# Shaping an antibody against a GreA/GreB elongation factor

The target is a GreA/GreB family elongation factor from Myxococcia, and the binder is an antibody Fv. All structures and binding effects described here come from computation rather than measurement.

Target sequence: MDVKSHFIEELKQVYRDRIASAGRAESEAAAEADQVHADARQREDAKSAAMLGRLESGHRRRRRQAVAEMESLLEFAEKGLRRFAAADRVDLGALVDVRIEDDGGEEERTLFFLPVGAGAELAGPGGDGWVQVVTPRSPVGKALLRARAGDSFEIVIDGRDREWTVVDVG

Starting design: VH: QVQLQQSRAELARPGASVKMSCKASGYIFTRYGIQWVKQRPGQALEWIGYIPVDIGEAKNNQKFKDKATLTADKSSSTAYMQLSSLTSDDSAVYYCARGNFFRSYWGQGTTLTVSS VL: DIVLTQSPAILSVTPGDSVSLSCRASQSVESFLHWYQQRSHESPRLLITYASNRASGIPSRFSGNGSGTDFTLNINSVETEDFGMYFCQQTNPELTTFGGGTKLEIK

In silico complex, binder last:
Amino acid sequence: MDVKSHFIEELKQVYRDRIASAGRAESEAAAEADQVHADARQREDAKSAAMLGRLESGHRRRRRQAVAEMESLLEFAEKGLRRFAAADRVDLGALVDVRIEDDGGEEERTLFFLPVGAGAELAGPGGDGWVQVVTPRSPVGKALLRARAGDSFEIVIDGRDREWTVVDVG
Amino acid sequence: QVQLQQSRAELARPGASVKMSCKASGYIFTRYGIQWVKQRPGQALEWIGYIPVDIGEAKNNQKFKDKATLTADKSSSTAYMQLSSLTSDDSAVYYCARGNFFRSYWGQGTTLTVSS
Amino acid sequence: DIVLTQSPAILSVTPGDSVSLSCRASQSVESFLHWYQQRSHESPRLLITYASNRASGIPSRFSGNGSGTDFTLNINSVETEDFGMYFCQQTNPELTTFGGGTKLEIK
């Protein structure tokens, strides 16, 4: 197992946990709605059951989306994870070191550029380091796509303008 | 710029304890664990243990299980190692280190001398 | 514990020579094997990560290969700045160990 395969397994576990959690929430909302319907004698009880039905549908949508994203992850991983040279442009499967700067200072982050899993934080082997998953659809992901080490760009997140510099690609 | 600044050299007597520090800057402290490494003069590197900083427990080389205690303070971005029941075998340079998948960052080392 | 055995213990060479340093693990560490250089009185410096990836800023004369139990660090055309100690490190499983080191010295 190499380090990228380790992160893919960590992300699979994130998705398994999301699927299980949404599935439990869906089942709980359904059971509560059935109880309200069984006891309903007034219009107010029917409104409560309708609200619970909408909660059930929301949880089902989240579960189904998590399943679809997990399937996309598996399809991506089946193709094999590309090795990147330091001079290569960022693309799906790259690990990317970035420096983020503003008037308050600077920080380093390591990103894993993947088709799904945006915002997930994955622990490295033996807990040595964390990566944040970024997808092409986010503001950071759009800026990173095709970037090379040395490239800089400004991104505004939550009203805060910060300069991101690509330090390493691998 | 990622930097690990270690505390200054220590001189201690046998049986005492010392607590060394490793102050991190230039990155999000809770995103990386801190490794501790021992090196006696002219000898190989010896892994002491690892502290994950955010959540989880320190993991020590079994050889150091009762010798070294690893802690971290998130508010000051500082990792600590306490060595107890010192003997002359504990005289060494001690490093803290952090890695990612492209680089490693090492402190400058803290020299401990244990003498009677 | 996983034992890393480095050989040779001492390698005496003339600048310009090409050399290979060996690290053998007592059981498979997959590709979770790293190489460090340590010059006299300095902190260790990462050369190779995950068996074969050069660390940032490391000259191309350094390369690594291997997987499982047998790993090699290659230095093509040794330069005077390359003399010093070389250590391998494994991080698989979760706990890490270092090899005993190879001293690269001028002949």
């Amino acid at each position: 197992m190499d380090v990228k395969s380790h992160f893919i397994e960590e992300l699979k576990q994130v998705y398994r946990d999301r699927i299980a959690s949404a599935g439990r929430a869906e089942s709980e909302a359904a059971a509560e709605a059935d109880q309200v319907h069984a006891d309903a004698r007034q219009r107010e009880d029917a409104k409560s059951a309708a609200m619970l039905g909408r909660l059930e549908s929301g949880h089902r949508r989240r579960r189904r989306q998590a399943v679809a994203e997990m399937e996309s992850l598996l399809e991506f991983a089946e193709k094999g994870l590309r090795r990147f040279a330091a001079a290569d442009r960022v693309d799906l499967g790259a690990l990317v070191d970035v420096r983020i700067e503003d008037d308050g200072g600077e920080e380093e982050r390591t990103l894993f550029f993947l088709p799904v899993g945006a915002g997930a934080e994955l622990a490295g082997p033996g807990g040595d380091g964390w990566v944040q998953v970024v997808t092409p659809r986010s503001p950071v992901g759009k800026a990173l796509l095709r970037a090379r080490a040395g490239d800089s760009f400004e991104i505004v997140i939550d009203g805060r303008d910060r300069e991101w510099t690509v330090v390493d690609v691998g | 710029q990622v930097q690990l600044q270690q505390s200054r050299a220590e001189l201690a007597r046998p049986g005492a304890s010392v607590k060394m520090s490793c102050k991190a800057s230039g990155y999000i402290f809770t995103r990386y664990g801190i490794q501790w490494v021992k090196q006696r003069p002219g000898q190989a590197l010896e892994w002491i243990g690892y502290i994950p900083v955010d959540i989880g427990e320190a993991k020590n080389n079994q050889k150091f299980k009762d010798k070294a205690t690893l802690t971290a303070d998130k508010s000051s971005s500082t990792a600590y190692m306490q060595l107890s029941s010192l003997t002359s075998d504990d005289s060494a340079v001690y490093y803290c280190a952090r890695g990612n998948f492209f680089r490693s960052y090492w402190g400058q080392g803290t020299t401990l001398t244990v003498s009677s | 514990d996983i034992v890393l055995t480095q050989s040779p213990a001492i390698l005496s060479v003339t600048p310009g020579d090409s050399v290979s340093l060996s690290c053998r693990a007592s059981q498979s560490v997959e590709s979770f094997l790293h190489w460090y250089q340590q010059r006299s009185h300095e902190s260790p410096r990462l050369l190779i990560t995950y068996a074969s990836n050069r660390a940032s800023g490391i000259p191309s004369r350094f390369s690594g290969n291997g997987s499982g139990t047998d790993f090699t660090l290659n230095i093509n055309s040794v330069e005077t700045e390359d003399f010093g100690m070389y250590f391998c490190q494994q991080t698989n499983p979760e706990l890490t160990t270092f090899g005993g080191g190879t001293k690269l010295e001028i002949k």

Residues are numbered sequentially along each chain, without an antibody numbering scheme.

In the starting design, the third heavy-chain loop, CDR-H3, lays F101 against target V3 and L95, and F102 across target residues 95–97 and 168–170. Heavy-chain R98 and R103 form salt bridges with target E108 and D168, while heavy-chain R31 pairs with target E121. The light chain covers the target's N-terminus, and both chains touch the target loop around G126 and G127.

## 1. Heavy-chain 100 and three light-chain sites

What comes of heavy-chain N to R at position 100, with light-chain F to M at 32, Y to K at 50 and S to V at 56?

Prediction: Binding is expected to be far weaker than at the start. The binder shifts, hydrogen bonds to target D97 and D168 disappear, and two aromatic rings no longer cover the target's N-terminus.

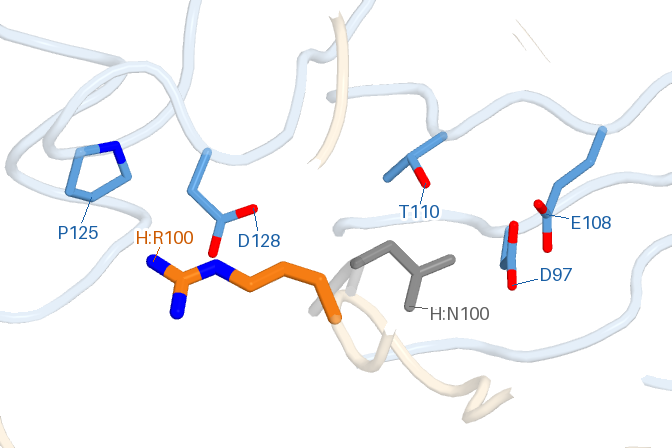
Heavy-chain N to R at 100, with the old side chain gray, the new one orange, and target residues including D97 and D128 blue. Each close-up shows one of several predicted models, with close polar atoms joined by dashes; the description keeps to bonds found in a majority of the models.

## 2. Moving charges

What about heavy-chain Y to T at position 27 and R to Y at 103, plus light-chain E to R at 30 and E to S at 94?

Prediction: These changes are expected to hurt badly. Losing heavy-chain R103's salt bridge may contribute, but the variant's placement is too uncertain to interpret its contacts.

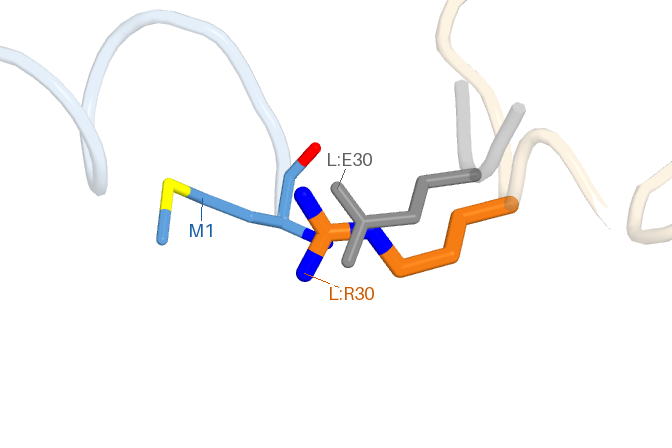
Light-chain E to R at 30 near target M1, with the variant overlaid on the earlier pose.

## 3. Two shorter residues

How does heavy-chain N to G at position 100 fare with light-chain E to D at 30?

Prediction: Modelled binding is stronger, making this the best design so far. Glycine gives up a hydrogen bond to target D97, but heavy-chain Y32 and light-chain Y50 now engage target D128, and light-chain D30 settles against target M1. Removing a side chain may give the target loop room.

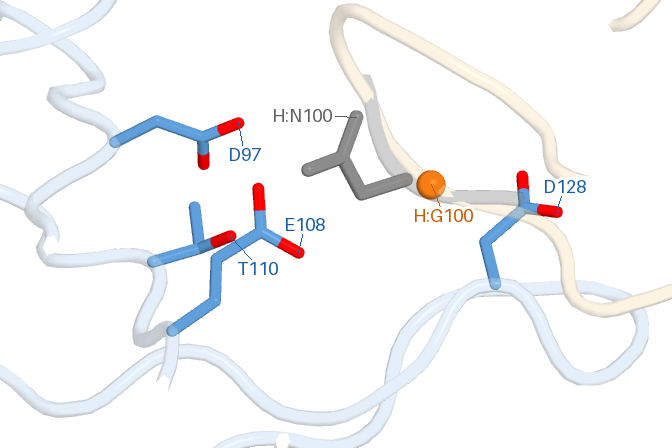
Heavy-chain N to G at 100 near target D97 and D128.

## 4. Heavy-chain 26 and 102

What follows from heavy-chain G to H at position 26 and F to W at 102?

Prediction: The pair is predicted to impair binding. Histidine adds little contact, and tryptophan loses phenylalanine's hold on target V96, D168 and V169, suggesting that the larger ring fits poorly.

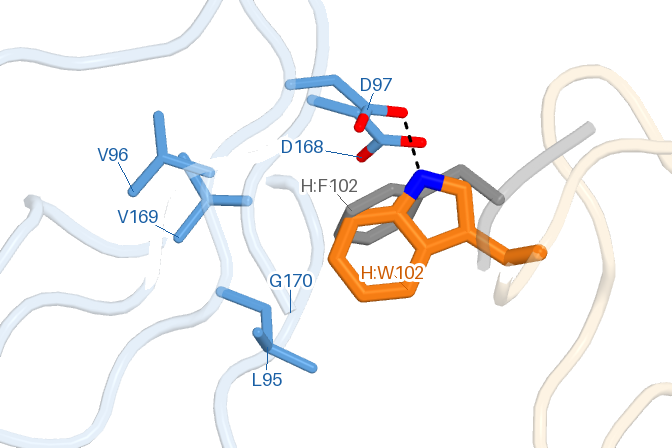
Heavy-chain F to W at 102 beside target residues 95–97 and 168–170.

## 5. Three aromatics and an aspartate

What happens with heavy-chain Y to K at position 32 and D to E at 54, plus light-chain F to D at 32 and Y to L at 50?

Prediction: Computed binding is weaker. Heavy-chain E54 reaches target W130, and heavy-chain K32 keeps a hydrogen bond to target T110. Both light-chain replacements lose contact, however, which probably costs useful burial of target V3.

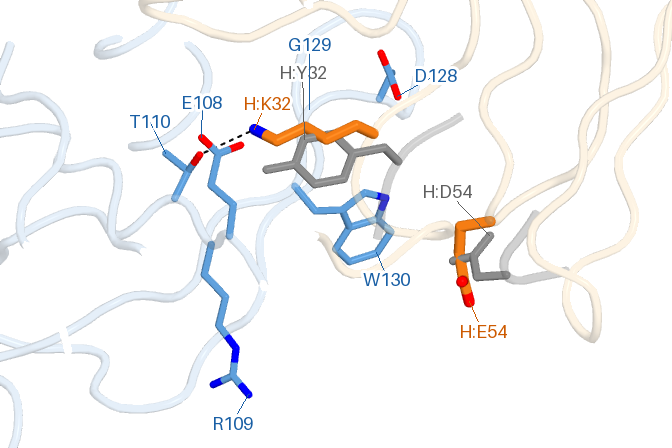
Heavy-chain Y to K at 32 and D to E at 54 near target T110 and W130.

## 6. Heavy-chain 31 and light-chain 30

What is the effect of heavy-chain R to N at position 31 with light-chain D to Y at 30?

Prediction: The pair is predicted to be harmless, but is not kept. Asparagine preserves the backbone hydrogen bond to target W130. It removes both an attraction to target E121 and a repulsion from target R109, which may cancel. Tyrosine still meets target M1.

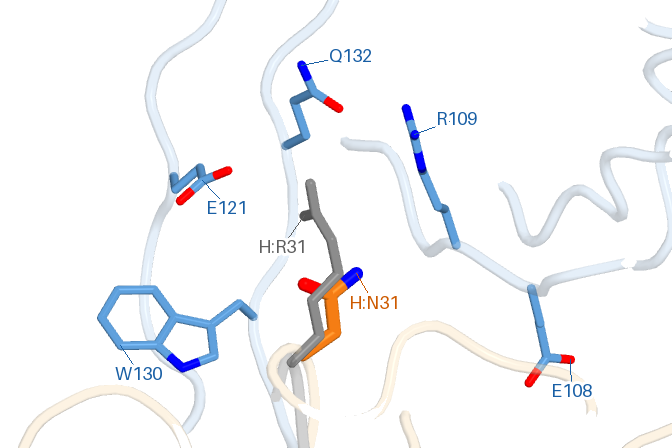
Heavy-chain R to N at 31 near target R109, E121 and W130.

## 7. Heavy-chain 105 and light-chain 30

How about heavy-chain Y to G at position 105 with light-chain D to L at 30?

Prediction: Expected binding is about the same, and neither change stays. The tyrosine was only grazing target E108, and leucine maintains contact with target M1. A new backbone hydrogen bond to target E108 may help offset heavy-chain R103's lost salt bridge.

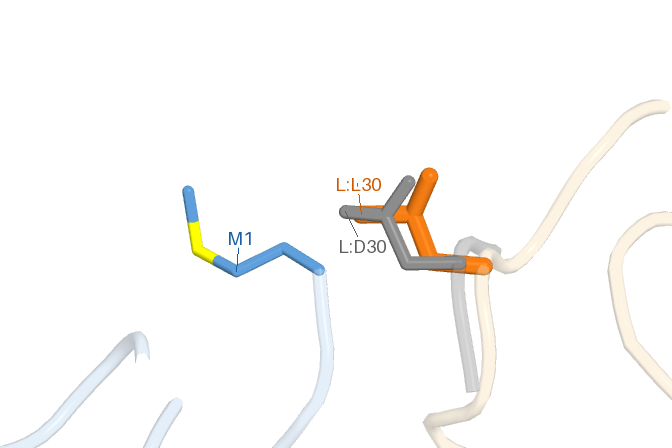
Light-chain D to L at 30 beside target M1.

## 8. Exchanging rings

What results from heavy-chain Y to N at position 32 and F to L at 102, with light-chain D to I at 30 and F to L at 32?

Prediction: The set is predicted to be neutral and is not adopted. Although the binder moves and some contacts thin, heavy-chain L102 covers the same patch as phenylalanine. That surface apparently accepts a hydrophobic side chain without a ring.

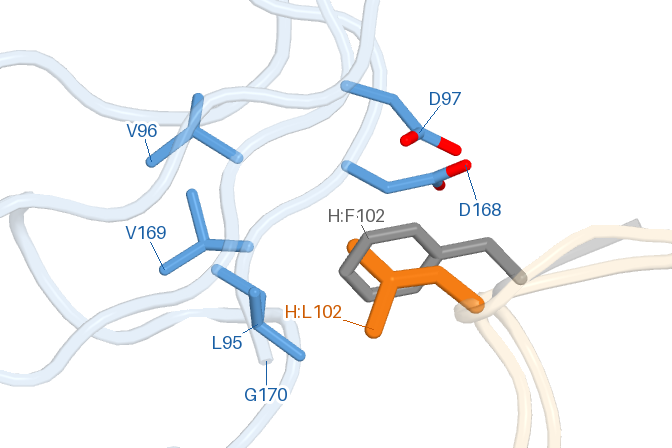
Heavy-chain F to L at 102 against target residues 95–97 and 168–170.

## 9. Along CDR-H3

How do heavy-chain G to A at position 99, G to N at 100 and F to Y at 102 combine with light-chain D to L at 30?

Prediction: They are predicted to be very harmful. The binder repositions and gains hydrogen bonds to target D128, but heavy-chain Y102 retains only L95 of its target patch. Its added hydroxyl may be hard to accommodate.

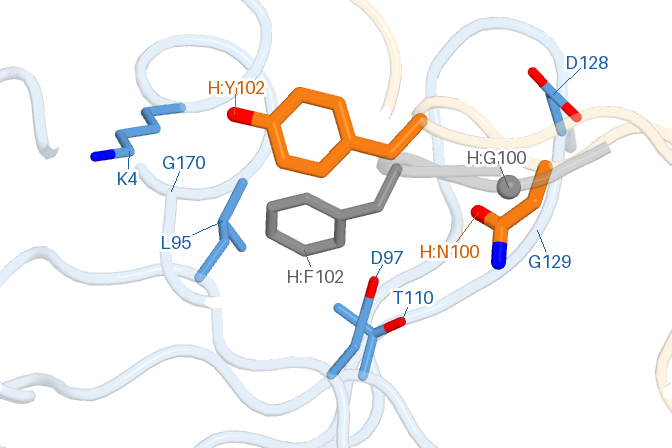
Heavy-chain F to Y at 102 and G to N at 100 near target L95, D97 and D128.

## 10. Two branched side chains

What does heavy-chain G to I at position 99 do alongside light-chain F to L at 32?

Prediction: This variant is expected to hurt binding. Isoleucine's backbone bonds to target D128, but heavy-chain Y32 and light-chain Y50 let go of that residue. Leucine misses target D2 and V3, though variant 8 tolerates the same change in different company.

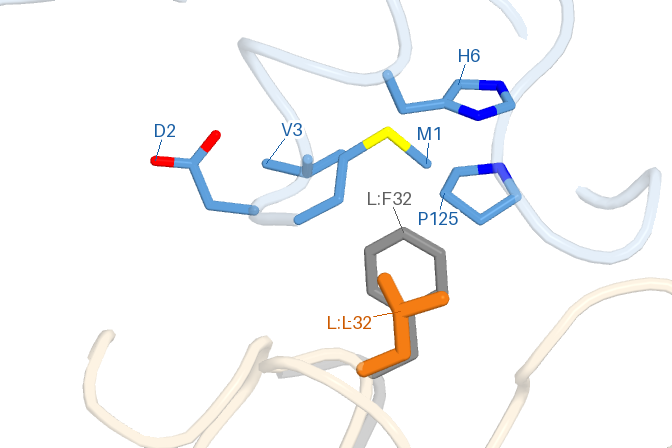
Light-chain F to L at 32 near target D2, V3 and P125.

## 11. Heavy-chain 50 and 103

What if heavy-chain Y to N at position 50 accompanies heavy-chain R to E at 103?

Prediction: Modelled binding is much weaker. Glutamate trades a salt bridge with target D168 for likely repulsion from target D97 and E108. Asparagine also loses tyrosine's contact with target G127.

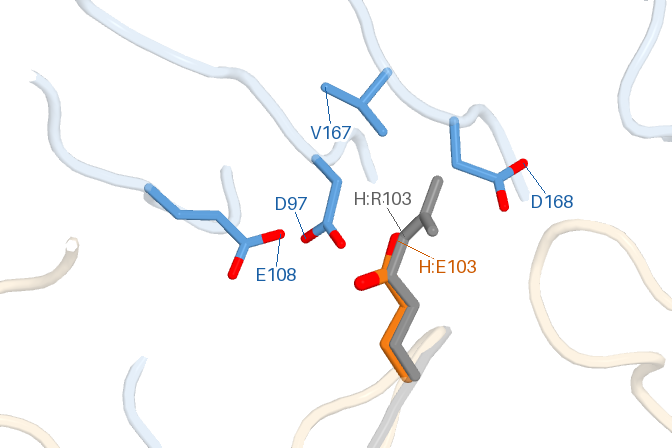
Heavy-chain R to E at 103 among target D97, E108 and D168.

## 12. The third loop of each chain

What comes of heavy-chain F to L at position 101, F to S at 102 and R to N at 103, with light-chain T to A at 91?

Prediction: Together they are predicted to impair binding severely. The binder shifts, and none of the new residues keeps a stable contact. Stripping hydrophobic surface and charge together probably unseats CDR-H3.

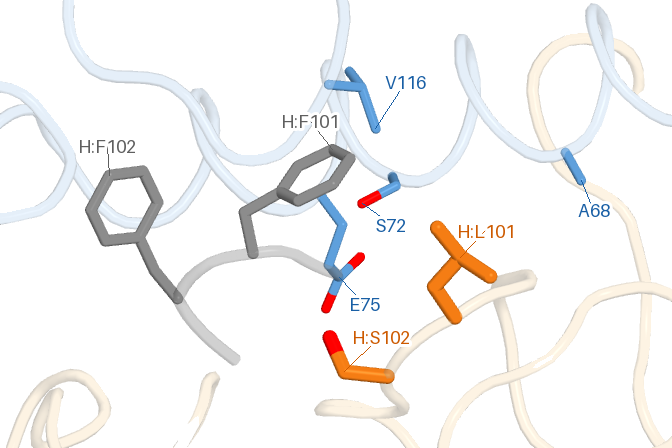
Heavy-chain F to L at 101 and F to S at 102, with the old binder overlaid on the new pose near target A68, S72, E75 and V116.

## 13. Heavy-chain 31 and 54

How do heavy-chain R to N at position 31 and D to R at 54 fare together?

Prediction: They are expected to help, and both join the best design so far. Heavy-chain R54 takes over the salt bridge to target E121 and leans on target W130, while heavy-chain N31 removes a positive charge beside target R109. Variant 6 gains nothing with the same asparagine, so restoring the bridge from a new site plausibly matters.

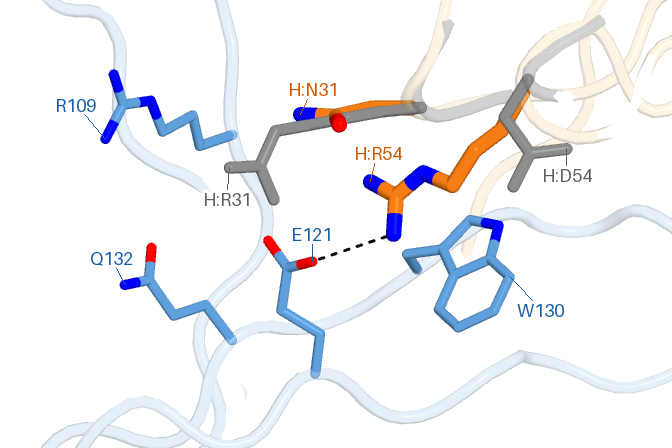
Heavy-chain R to N at 31 and D to R at 54 near target R109, E121 and W130.

## 14. Around the target loop

What about heavy-chain G to N at position 33, Y to L at 50 and G to Y at 100, plus light-chain F to Y at 32?

Prediction: The combination is predicted to be harmful. Heavy-chain N33 bonds to the backbone of target G127, but heavy-chain L50 and Y100 find no lasting partner, and light-chain Y32 loses touch with target D2.

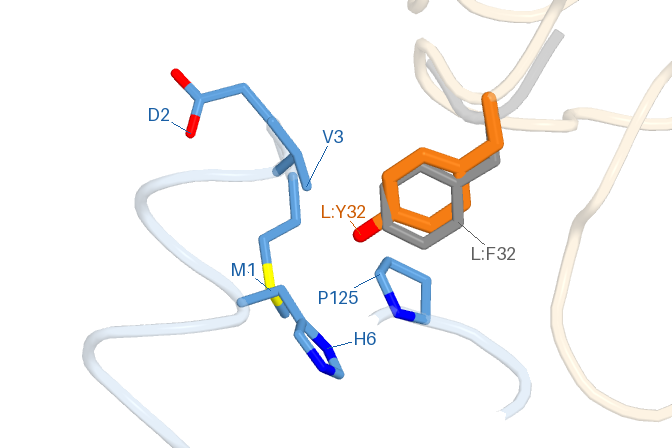
Light-chain F to Y at 32 near target D2 and P125.

## 15. The first loop of each chain

What follows from heavy-chain G to L at position 26, Y to G at 27 and N to L at 31, with light-chain F to K at 32?

Prediction: Computed binding weakens. Heavy-chain L31 gains contacts, but the binder moves and loses backbone hydrogen bonds to target E106 and E108. Lysine also abandons target D2 and P125.

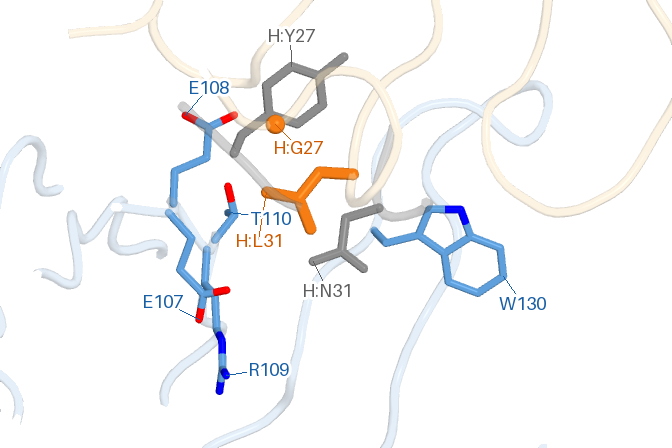
Heavy-chain N to L at 31 and Y to G at 27 near target E108, R109 and W130.

## 16. Redistributing bulk

What happens with heavy-chain G to F at position 33, G to W at 99 and F to I at 101, plus light-chain S to E at 31?

Prediction: The set is predicted to improve binding and is carried forward. Heavy-chain F33 lies against target G127, G129 and W130, where glycines leave backbone accessible to a ring. Heavy-chain I101 keeps contact with target F7, while heavy-chain W99 only brushes the loop. Light-chain E31 forms a salt bridge with target R83, despite sitting near the like-charged target D2. No single change can be credited.

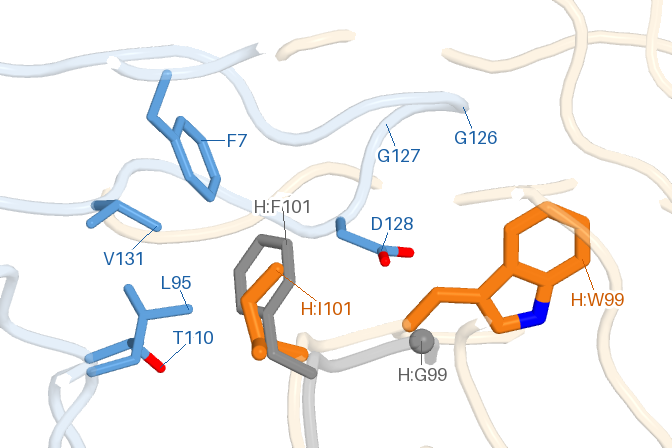
Heavy-chain F to I at 101 and G to W at 99 near target F7, T110 and D128.

## 17. Two phenylalanines

What is the effect of heavy-chain G to F at position 100 with light-chain Y to F at 50?

Prediction: Expected binding is far weaker. Heavy-chain F100 makes broad contact, including target F7 and V131, but light-chain F50 lacks the hydroxyl that bonded to target D128, and heavy-chain Q35 and Y50 release target G126. The added ring may disturb the loop's fit.

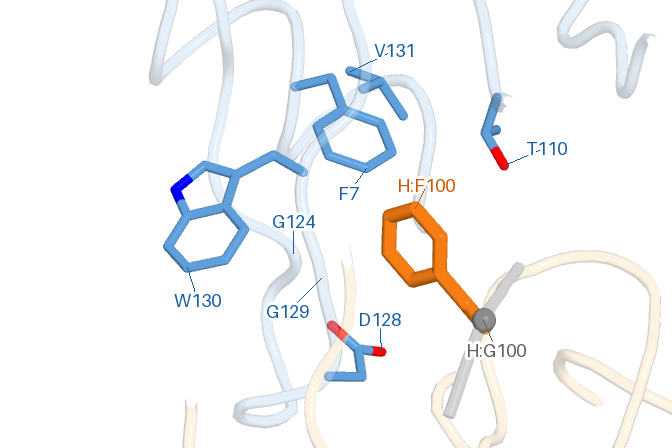
Heavy-chain G to F at 100 among target F7, D128 and V131.

## What this target wants

The best design overall is variant 16, which includes the changes from variants 3 and 13. Its predicted binding is far stronger than the starting design's, and its interface is modelled with confidence.

Final design: VH: QVQLQQSRAELARPGASVKMSCKASGYIFTNYFIQWVKQRPGQALEWIGYIPVRIGEAKNNQKFKDKATLTADKSSSTAYMQLSSLTSDDSAVYYCARWGIFRSYWGQGTTLTVSS VL: DIVLTQSPAILSVTPGDSVSLSCRASQSVDEFLHWYQQRSHESPRLLITYASNRASGIPSRFSGNGSGTDFTLNINSVETEDFGMYFCQQTNPELTTFGGGTKLEIK

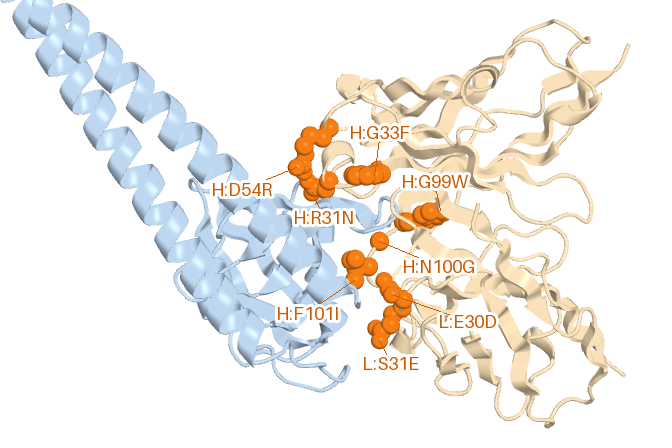
The final complex, with the target pale blue, the binder pale orange and side chains that differ from the start as orange spheres.

The predictions favor a hydrophobic CDR-H3 tip flanked by positive charge. On the heavy chain, that means I or F at 101 facing target F7, F or L at 102 over the patch around target L95, and R98 and R103 facing the target's acidic D97, E108 and D168.

Around the target's glycine-rich loop, they favor heavy-chain G100, rings at heavy-chain 33 and 50, and light-chain Y50 bonding to target D128. Heavy-chain R54, paired with N31, suits target E121 and W130. Light-chain F32 covers the target's N-terminus and light-chain E31 complements target R83, while light-chain position 30 appears permissive.

The predictions disfavor variants that replace heavy-chain G100 or R103, put W, Y or S at heavy-chain 102, place a charge at light-chain 32, or remove either chain's Y50. Because the changes always come in groups, each preference remains an inference.